Student: The target is a DUF5376 family protein from Pseudomonadota: MRIIFEYYFNEVKKEFIPTCDSEFKGDYTPLISYLNDDLGDKSEYKEFLKDILNILINNREEDISSNSWGVDVVGDDVYIFFLYDSDNKQYQIKLPKIEFIFIIRRWIDFLNKSIKDPNYQEVIDSEDAYKWQS

The starting antibody Fv, numbered sequentially along each chain, is: VH: EVQLVQSGAEVKKPGSSVKVSCKASGYTFTDYYMHWVRQAPGQGLEWIGEIIVEKDLTKYNQKFKDRATLTVDKSTSTAYMELSSLRSEDTAVYYCARQDKGSYFLPLDVWGQGTLVTVSS VL: DIQMTQSPSSVSASVGDRVTITCKASQSVSLYLAWYQQKPGKSPKLLIYKGDKLGSGVPSRFSDSGSGTDFTLTISSLQPEDFATYFCQQKRKKSWTFGGGTKVEIK

Structure prediction before any mutation:
Amino acid sequence: MRIIFEYYFNEVKKEFIPTCDSEFKGDYTPLISYLNDDLGDKSEYKEFLKDILNILINNREEDISSNSWGVDVVGDDVYIFFLYDSDNKQYQIKLPKIEFIFIIRRWIDFLNKSIKDPNYQEVIDSEDAYKWQS
Amino acid sequence: EVQLVQSGAEVKKPGSSVKVSCKASGYTFTDYYMHWVRQAPGQGLEWIGEIIVEKDLTKYNQKFKDRATLTVDKSTSTAYMELSSLRSEDTAVYYCARQDKGSYFLPLDVWGQGTLVTVSS
Amino acid sequence: DIQMTQSPSSVSASVGDRVTITCKASQSVSLYLAWYQQKPGKSPKLLIYKGDKLGSGVPSRFSDSGSGTDFTLTISSLQPEDFATYFCQQKRKKSWTFGGGTKVEIK
Repeated sequence: MRIIFEYYFNEVKKEFIPTCDSEFKGDYTPLISYLNDDLGDKSEYKEFLKDILNILINNREEDISSNSWGVDVVGDDVYIFFLYDSDNKQYQIKLPKIEFIFIIRRWIDFLNKSIKDPNYQEVIDSEDAYKWQS
Repeated sequence: EVQLVQSGAEVKKPGSSVKVSCKASGYTFTDYYMHWVRQAPGQGLEWIGEIIVEKDLTKYNQKFKDRATLTVDKSTSTAYMELSSLRSEDTAVYYCARQDKGSYFLPLDVWGQGTLVTVSS
Repeated sequence: DIQMTQSPSSVSASVGDRVTITCKASQSVSLYLAWYQQKPGKSPKLLIYKGDKLGSGVPSRFSDSGSGTDFTLTISSLQPEDFATYFCQQKRKKSWTFGGGTKVEIK
């Protein structure tokens, strides 16, 4: 899957806000919403992302669900689903755990950048998680 | 000065319903979730449910899902909890409490003063 | 459903004592554990959350530690205003559960 990390300028706050979205609108909504809407650019959210990464890498069983999105880790797969309509397949995504870890690591790295350029973007291809050279 | 001010104490008969109000002030009402928690005399705290104020989405403790109804009135910044088919064991202090909607790691940071509901035959 | 077991149910202590209260979850929780203080006739007050984040106006003598299923609230030097009931609370997938409470009483 391909995800775009970029900035938009918030006119009210007078600051560049990091954001992520899919390459095509509507793709991967559960993952995009989990990363962008609930876990975005606050220092407390970055600390939580690091804790989630630690939990995933060490195969811990703590709950990493957000306010709106449930997350289940089953073997090597991650399931993200909408907590207020959990049976609705339109609001569910399944992805390999290794790809989820890769995306979270790249998102943390992006959140640590202070780039003041509205045209700056990074395209994240989750298939790169399988490359030996990282 | 963030405040949650609840309606006054009520005495109810078994089988009736009660509707408790919680007036919010000092913050943007739609930026928070509202929770309801009860405490029977001499007992611990029991979570009833939550409402996402902005989207009018609710989630209930399984124990209460058939009898509890959470609503909001955004124009008056007021949350409501209605509990139907009251029994004597529903005698408790009922609290409203808020949670920041953008963060699941933030707890219930502001609580109302509580509303005593007494159910007696 | 997650069950929260607090221990002890009550403790008698003197001013200046170190008091330790434990909370055990039936399943692993993440950093969603919070502690509340409740004085008689008052509503609960947020004390500490996410392992080390103090509520508004909460003194630094309160600390929290633990992970997975086992969590501890510590009062490093008990003060007269700390005699109260303490509740732990967890959240998992929007399911909220409180512990049974620990009453801290004067010895």

Tutor: The structures and binding effects discussed here, however plausible, are computed predictions rather than measurements.

Student: What does light-chain S30D do?

Tutor: It comes out level in the prediction. The serine only grazes target E62 and D63. Aspartate adds a salt bridge to target R60 and a backbone hydrogen bond to E62, but also puts its negative charge near E62, so attraction and repulsion may cancel. The starting design remains the parent, the best so far, on which the next step builds.

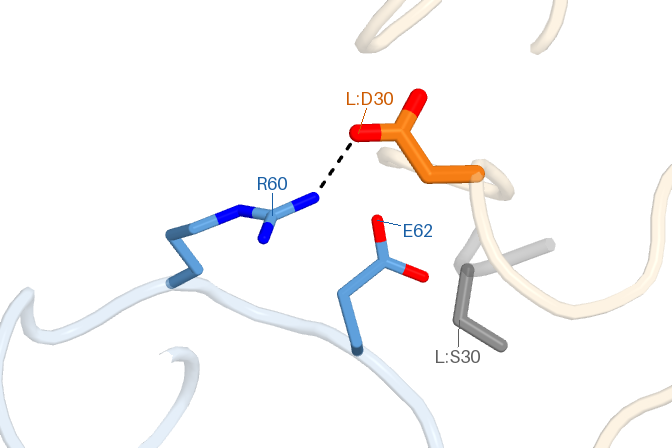
Light-chain S30D beside target R60 and E62, with the old binder laid onto the new pose, the old side chain gray, the new one orange and target residues blue. The close-ups each come from a single predicted structure, whose polar contacts are dashed; the text counts only contacts that most of the models share.

Student: How about light-chain V29N, S30I and K94R together?

Tutor: They are strongly favored by the calculation and give a new parent. Where valine made only glancing contact, light-chain N29 rests against target E61 and forms a backbone-to-backbone hydrogen bond with D63. Light-chain I30 stays peripheral, while R94 keeps lysine's hydrogen bonds to target N67 and Y84. Elsewhere, light-chain K53 gains a salt bridge to target E47, and the heavy-chain Y104 backbone bonds to target D38. This step cannot divide the credit among the mutations.

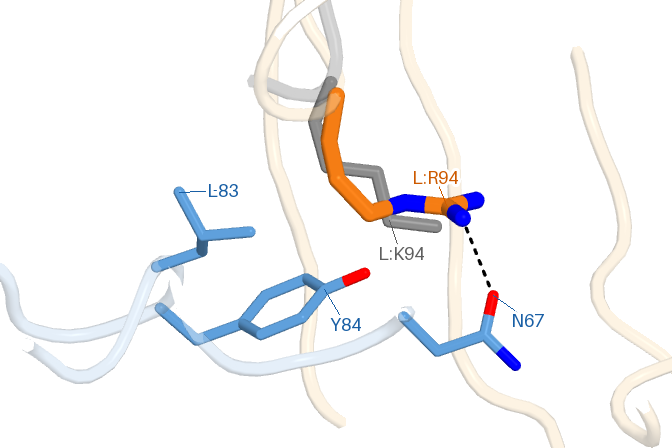
Light-chain K94R with target N67, L83 and Y84.

Student: And heavy-chain S103T with light-chain N29S and R92S?

Tutor: That set comes out far behind in the prediction, so the parent stays. Heavy-chain T103 exchanges a hydrogen bond to the target D38 backbone for contact with Y45. Light-chain S29 loses the backbone bond to target D63, and light-chain S92 hardly reaches that aspartate, against which arginine lay. Loosening the hold on both places may explain the result.

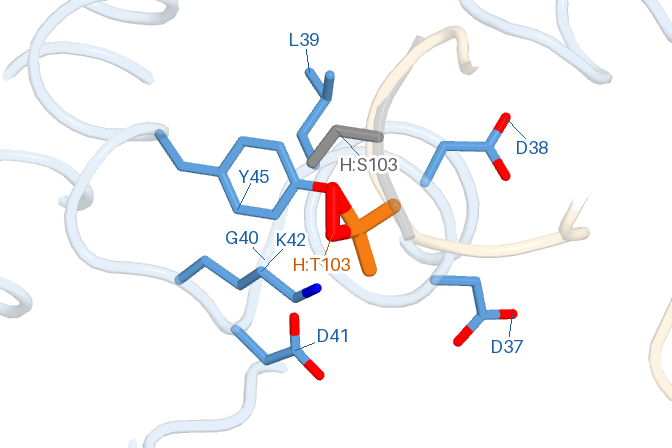
Heavy-chain S103T beside target D37 through K42 and Y45.

Student: What happens with light-chain Y49N?

Tutor: It is expected to reduce affinity greatly and is dropped. This framework tyrosine only brushes target E44, and asparagine has no steady contact. However, light-chain K50 and K53 both lose their salt bridges to target E47, which suggests that the ring helps position its neighbors.

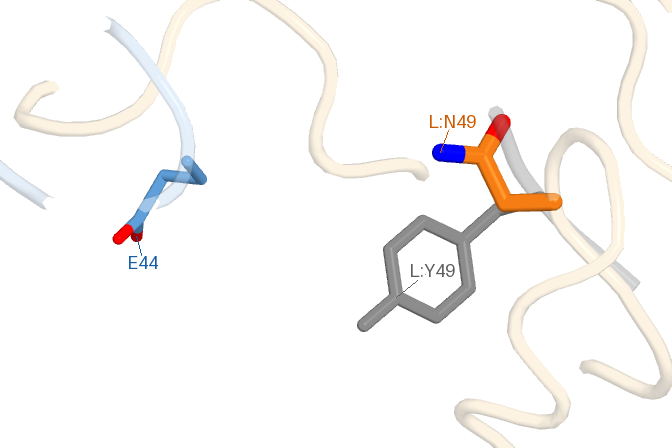
Light-chain Y49N near target E44.

Student: What about heavy-chain Y104F?

Tutor: The score is essentially unchanged, and the parent keeps tyrosine. Phenylalanine still lies against target F48, S66 and N67, but lacks the hydrogen bond to D63 and the backbone bonds to D38 and N67. The ring may matter more than its hydroxyl, or a new bond from light-chain K93 to target S65 may compensate.

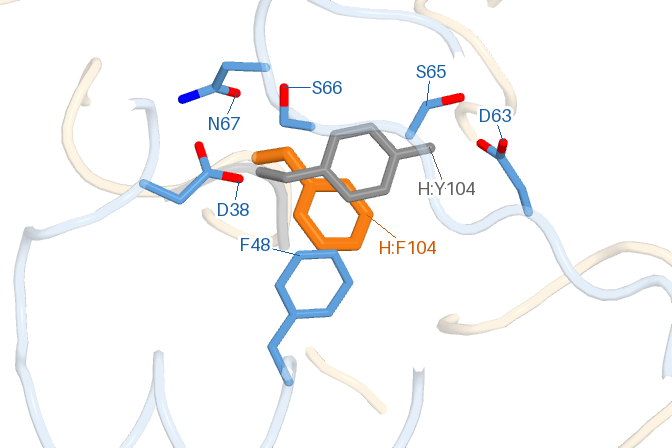
Heavy-chain Y104F among target D38, F48, D63 and S65 through N67.

Student: How does light-chain K53N fare?

Tutor: The calculation disfavors it, so lysine stays. From CDR-L2, that lysine lies against target E44 and forms a salt bridge with E47, whereas asparagine holds neither. A short, neutral side chain probably lacks both the reach and the charge for this acidic helix.

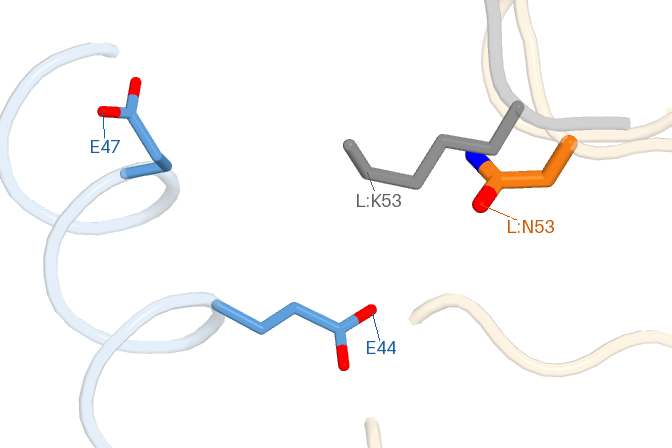
Light-chain K53N with target E44 and E47.

Student: And light-chain S28E?

Tutor: It is inferior by the score and is not kept. Serine skims target E61 and E62, and glutamate only skims E62. Adding negative charge beside these acids may be repulsive. The salt bridge from light-chain K53 to target E47 also disappears.

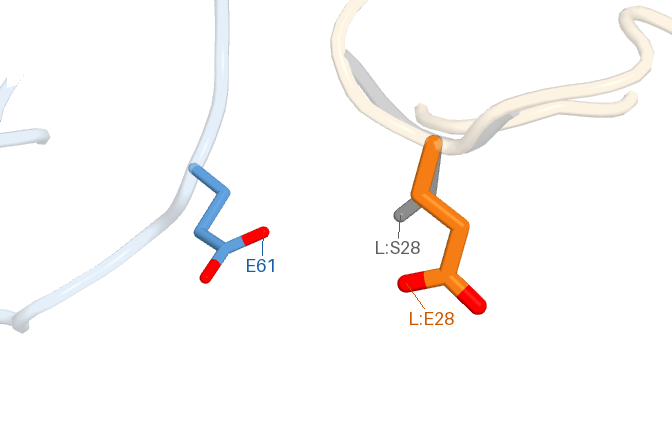
Light-chain S28E near target E61.

Student: What comes of heavy-chain E50F, G102Y and S103R?

Tutor: Together they are strongly disfavored by the calculation, and the parent stands. In the parent, heavy-chain E50 hydrogen-bonds to target Y84, while heavy-chain G102 and S103 bond to the target backbone at G40 and D38. The variant cannot be placed reliably, so its contacts are unknown. Bulky replacements might prevent such a close approach.

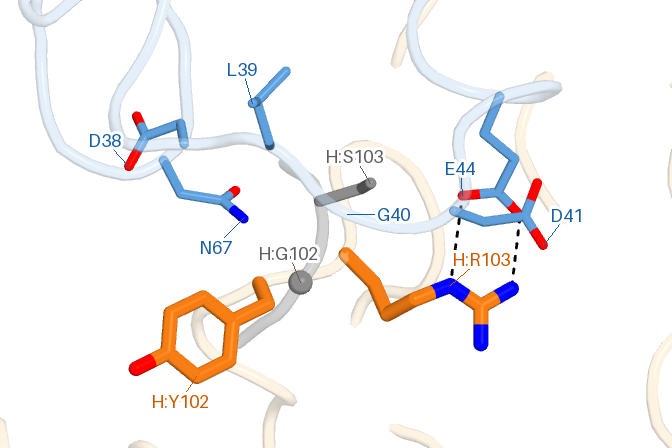
Heavy-chain S103R and G102Y with target D38 through D41, E44 and N67.

Student: What does light-chain N29I do?

Tutor: It falls far behind in the prediction, and asparagine is retained. Isoleucine loses both the contact with target E61 and the backbone bond to D63. Valine and serine also lack that bond, so asparagine may support a CDR-L1 shape that lets the backbones meet.

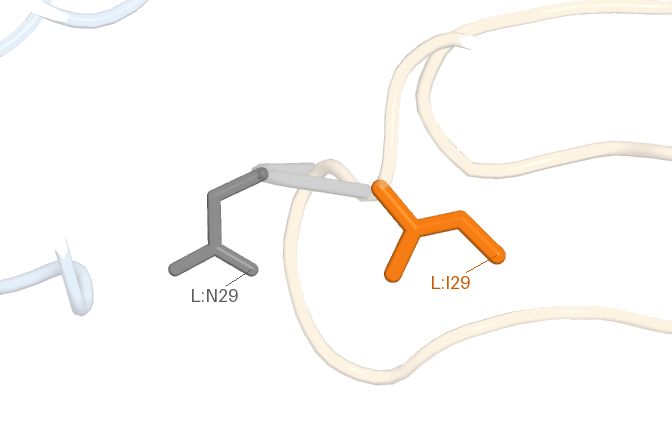
Light-chain N29I, with the old binder laid onto the new pose and no target residue close enough to draw.

Student: How about heavy-chain K59W, S103Y and Y104R?

Tutor: By the score, this combination is far inferior, and it is discarded. The parent's heavy-chain K59 leans on target Y84, its S103 bonds to target D38, and its Y104 ring nestles against target F48, S66 and N67. No trustworthy arrangement emerges for the variant, so the contacts cannot tell us which mutation is responsible.

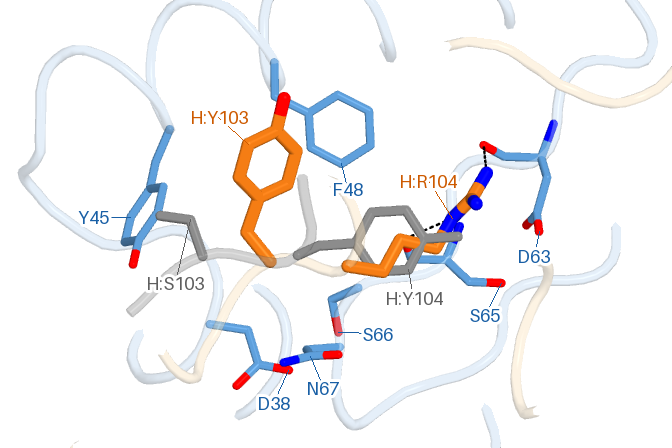
Heavy-chain Y104R and S103Y with target D38, Y45, F48, D63 and S65 through N67.

Student: And heavy-chain Y104L, F105Y and L106Q?

Tutor: These are expected to reduce affinity, leaving the parent in place. Heavy-chain L104 keeps tyrosine's packing partners but loses its hydrogen bonds. Heavy-chain Y105 meets target E44 and F48 as phenylalanine did, and heavy-chain position 106 stays marginal. Target N67 also loses contacts with heavy-chain Y33 and K101. These losses may contribute, but no single mutation can be blamed.

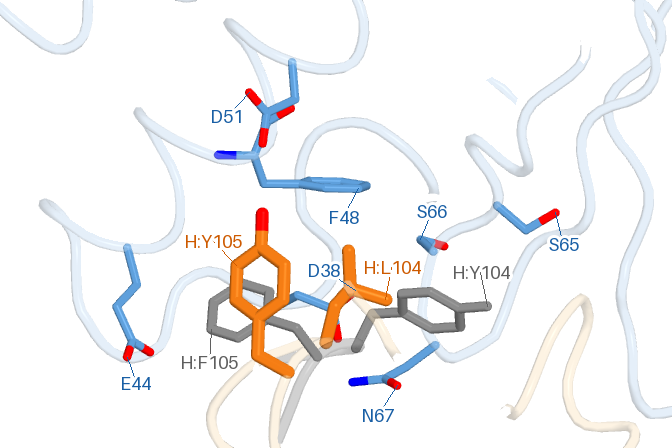
Heavy-chain Y104L and F105Y with target D38, E44, F48, D51 and S65 through N67.

Student: What is the effect of heavy-chain Y33N?

Tutor: It comes out behind in the prediction and is set aside. The CDR-H1 tyrosine rests against target N67, while asparagine, probably too short, makes no lasting contact. The links from heavy-chain Y104 to target D38 and from light-chain K53 to target E47 go too.

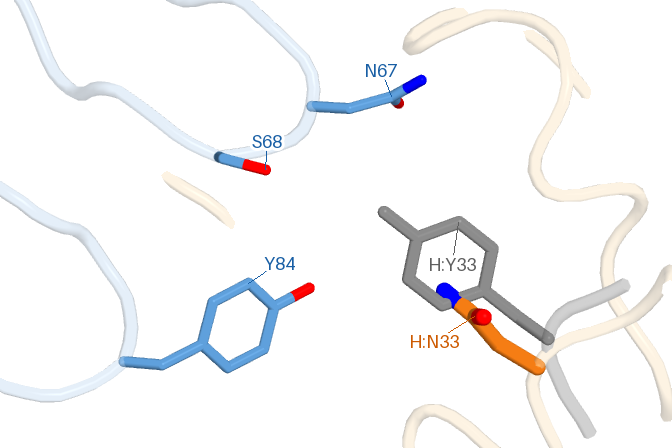
Heavy-chain Y33N with target N67, S68 and Y84.

Student: What about heavy-chain F105Y alone?

Tutor: That is expected to enhance affinity, and the variant becomes the parent. The ring gives up target E44 but stays against F48, and the added hydroxyl bonds to the backbone of target D63, a plausible source of the gain. That bond is absent when the same mutation accompanies heavy-chain Y104L and L106Q, so a combined step can conceal a useful change.

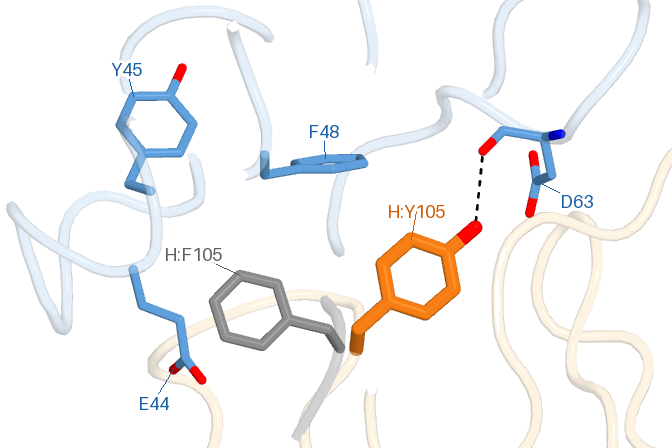
Heavy-chain F105Y with target E44, Y45, F48 and D63.

Student: How does heavy-chain Y104N fare with light-chain Y49V and K53E?

Tutor: The calculation heavily disfavors them, and none is carried forward. In this parent, heavy-chain Y104 engages target D38, D63 and S65 through N67, while the two light-chain residues make little or no contact. The variant's placement is too uncertain to interpret, though removing the rings and putting glutamate near target E44 and E47 could both hurt.

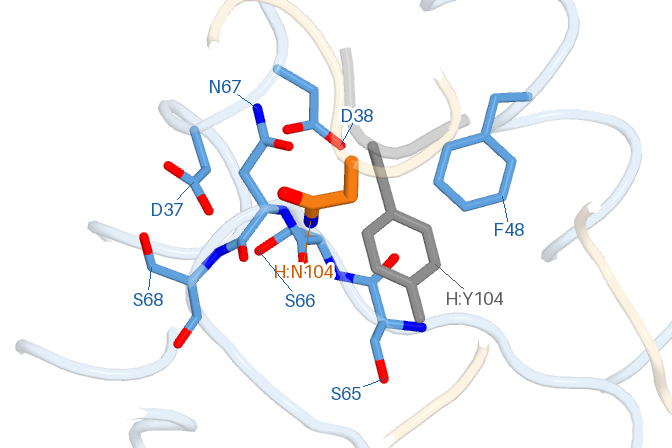
Heavy-chain Y104N, laid onto the earlier design's pose, with target D37, D38, F48 and S65 through S68.

Student: And heavy-chain I52M?

Tutor: It is superior by the score and is kept. Isoleucine sits against target Y84, whereas methionine merely grazes S68, so the local contacts do not explain the gain. It may be indirect: heavy-chain G102 adds a backbone bond to target D41, and heavy-chain Y104 and L106 settle against target F48 and E44, respectively.

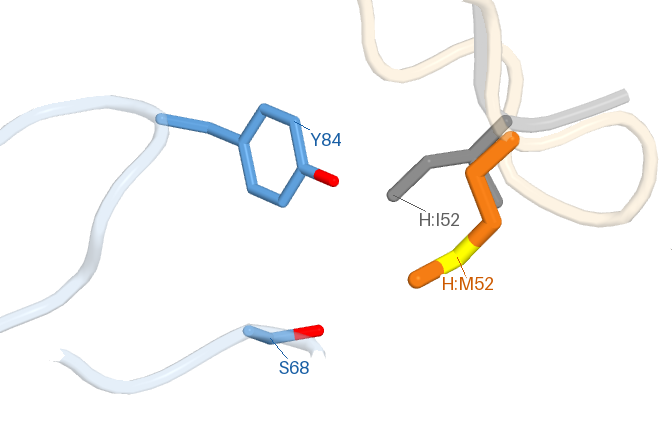
Heavy-chain I52M with target S68 and Y84.

Student: Which design is best overall?

Tutor: The one carrying light-chain V29N, S30I and K94R with heavy-chain F105Y and I52M. It comes out far ahead of the start in the prediction, with a confidently modelled interface: VH: EVQLVQSGAEVKKPGSSVKVSCKASGYTFTDYYMHWVRQAPGQGLEWIGEIMVEKDLTKYNQKFKDRATLTVDKSTSTAYMELSSLRSEDTAVYYCARQDKGSYYLPLDVWGQGTLVTVSS VL: DIQMTQSPSSVSASVGDRVTITCKASQSNILYLAWYQQKPGKSPKLLIYKGDKLGSGVPSRFSDSGSGTDFTLTISSLQPEDFATYFCQQKRKRSWTFGGGTKVEIK

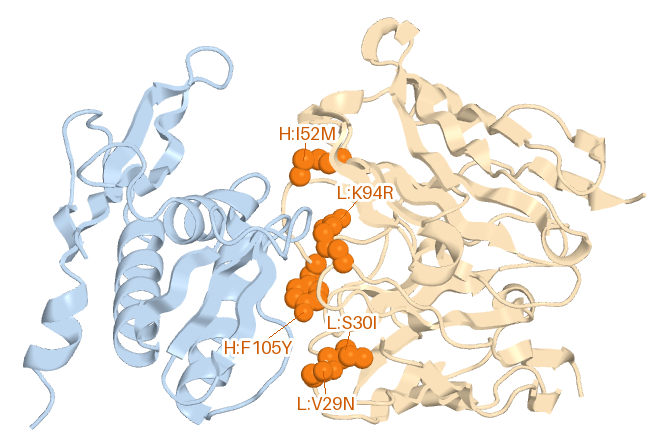
The whole final complex, with the target pale blue, the binder pale orange and side chains that differ from the start as orange spheres.

Student: So what does this target want from a binder?

Tutor: The predictions favor aromatic rings at heavy-chain 104 and 105, against target F48 and the loop around D63. Tyrosine or phenylalanine serves at 104, while tyrosine is preferred at 105. They also favor asparagine at light-chain 29, whose backbone pairs with that of target D63, tyrosine at heavy-chain 33 against target N67, and methionine over isoleucine at heavy-chain 52.

Positive side chains suit the target's acids in the model: light-chain K50 and K53 face target E44 and E47, apparently supported by light-chain Y49, and light-chain K93 pairs with target D72. Heavy-chain E50 and light-chain R94 supply hydrogen bonds to target Y84.

The predictions argue against shrinking heavy-chain Y33 or light-chain Y49 to asparagine, or removing the positive charge at light-chain 53. Added acids near target E61 and E62 are neutral at best. Bulky replacements for heavy-chain G102 and S103, beside the target backbone, also look best avoided, though that evidence comes only from combined mutations.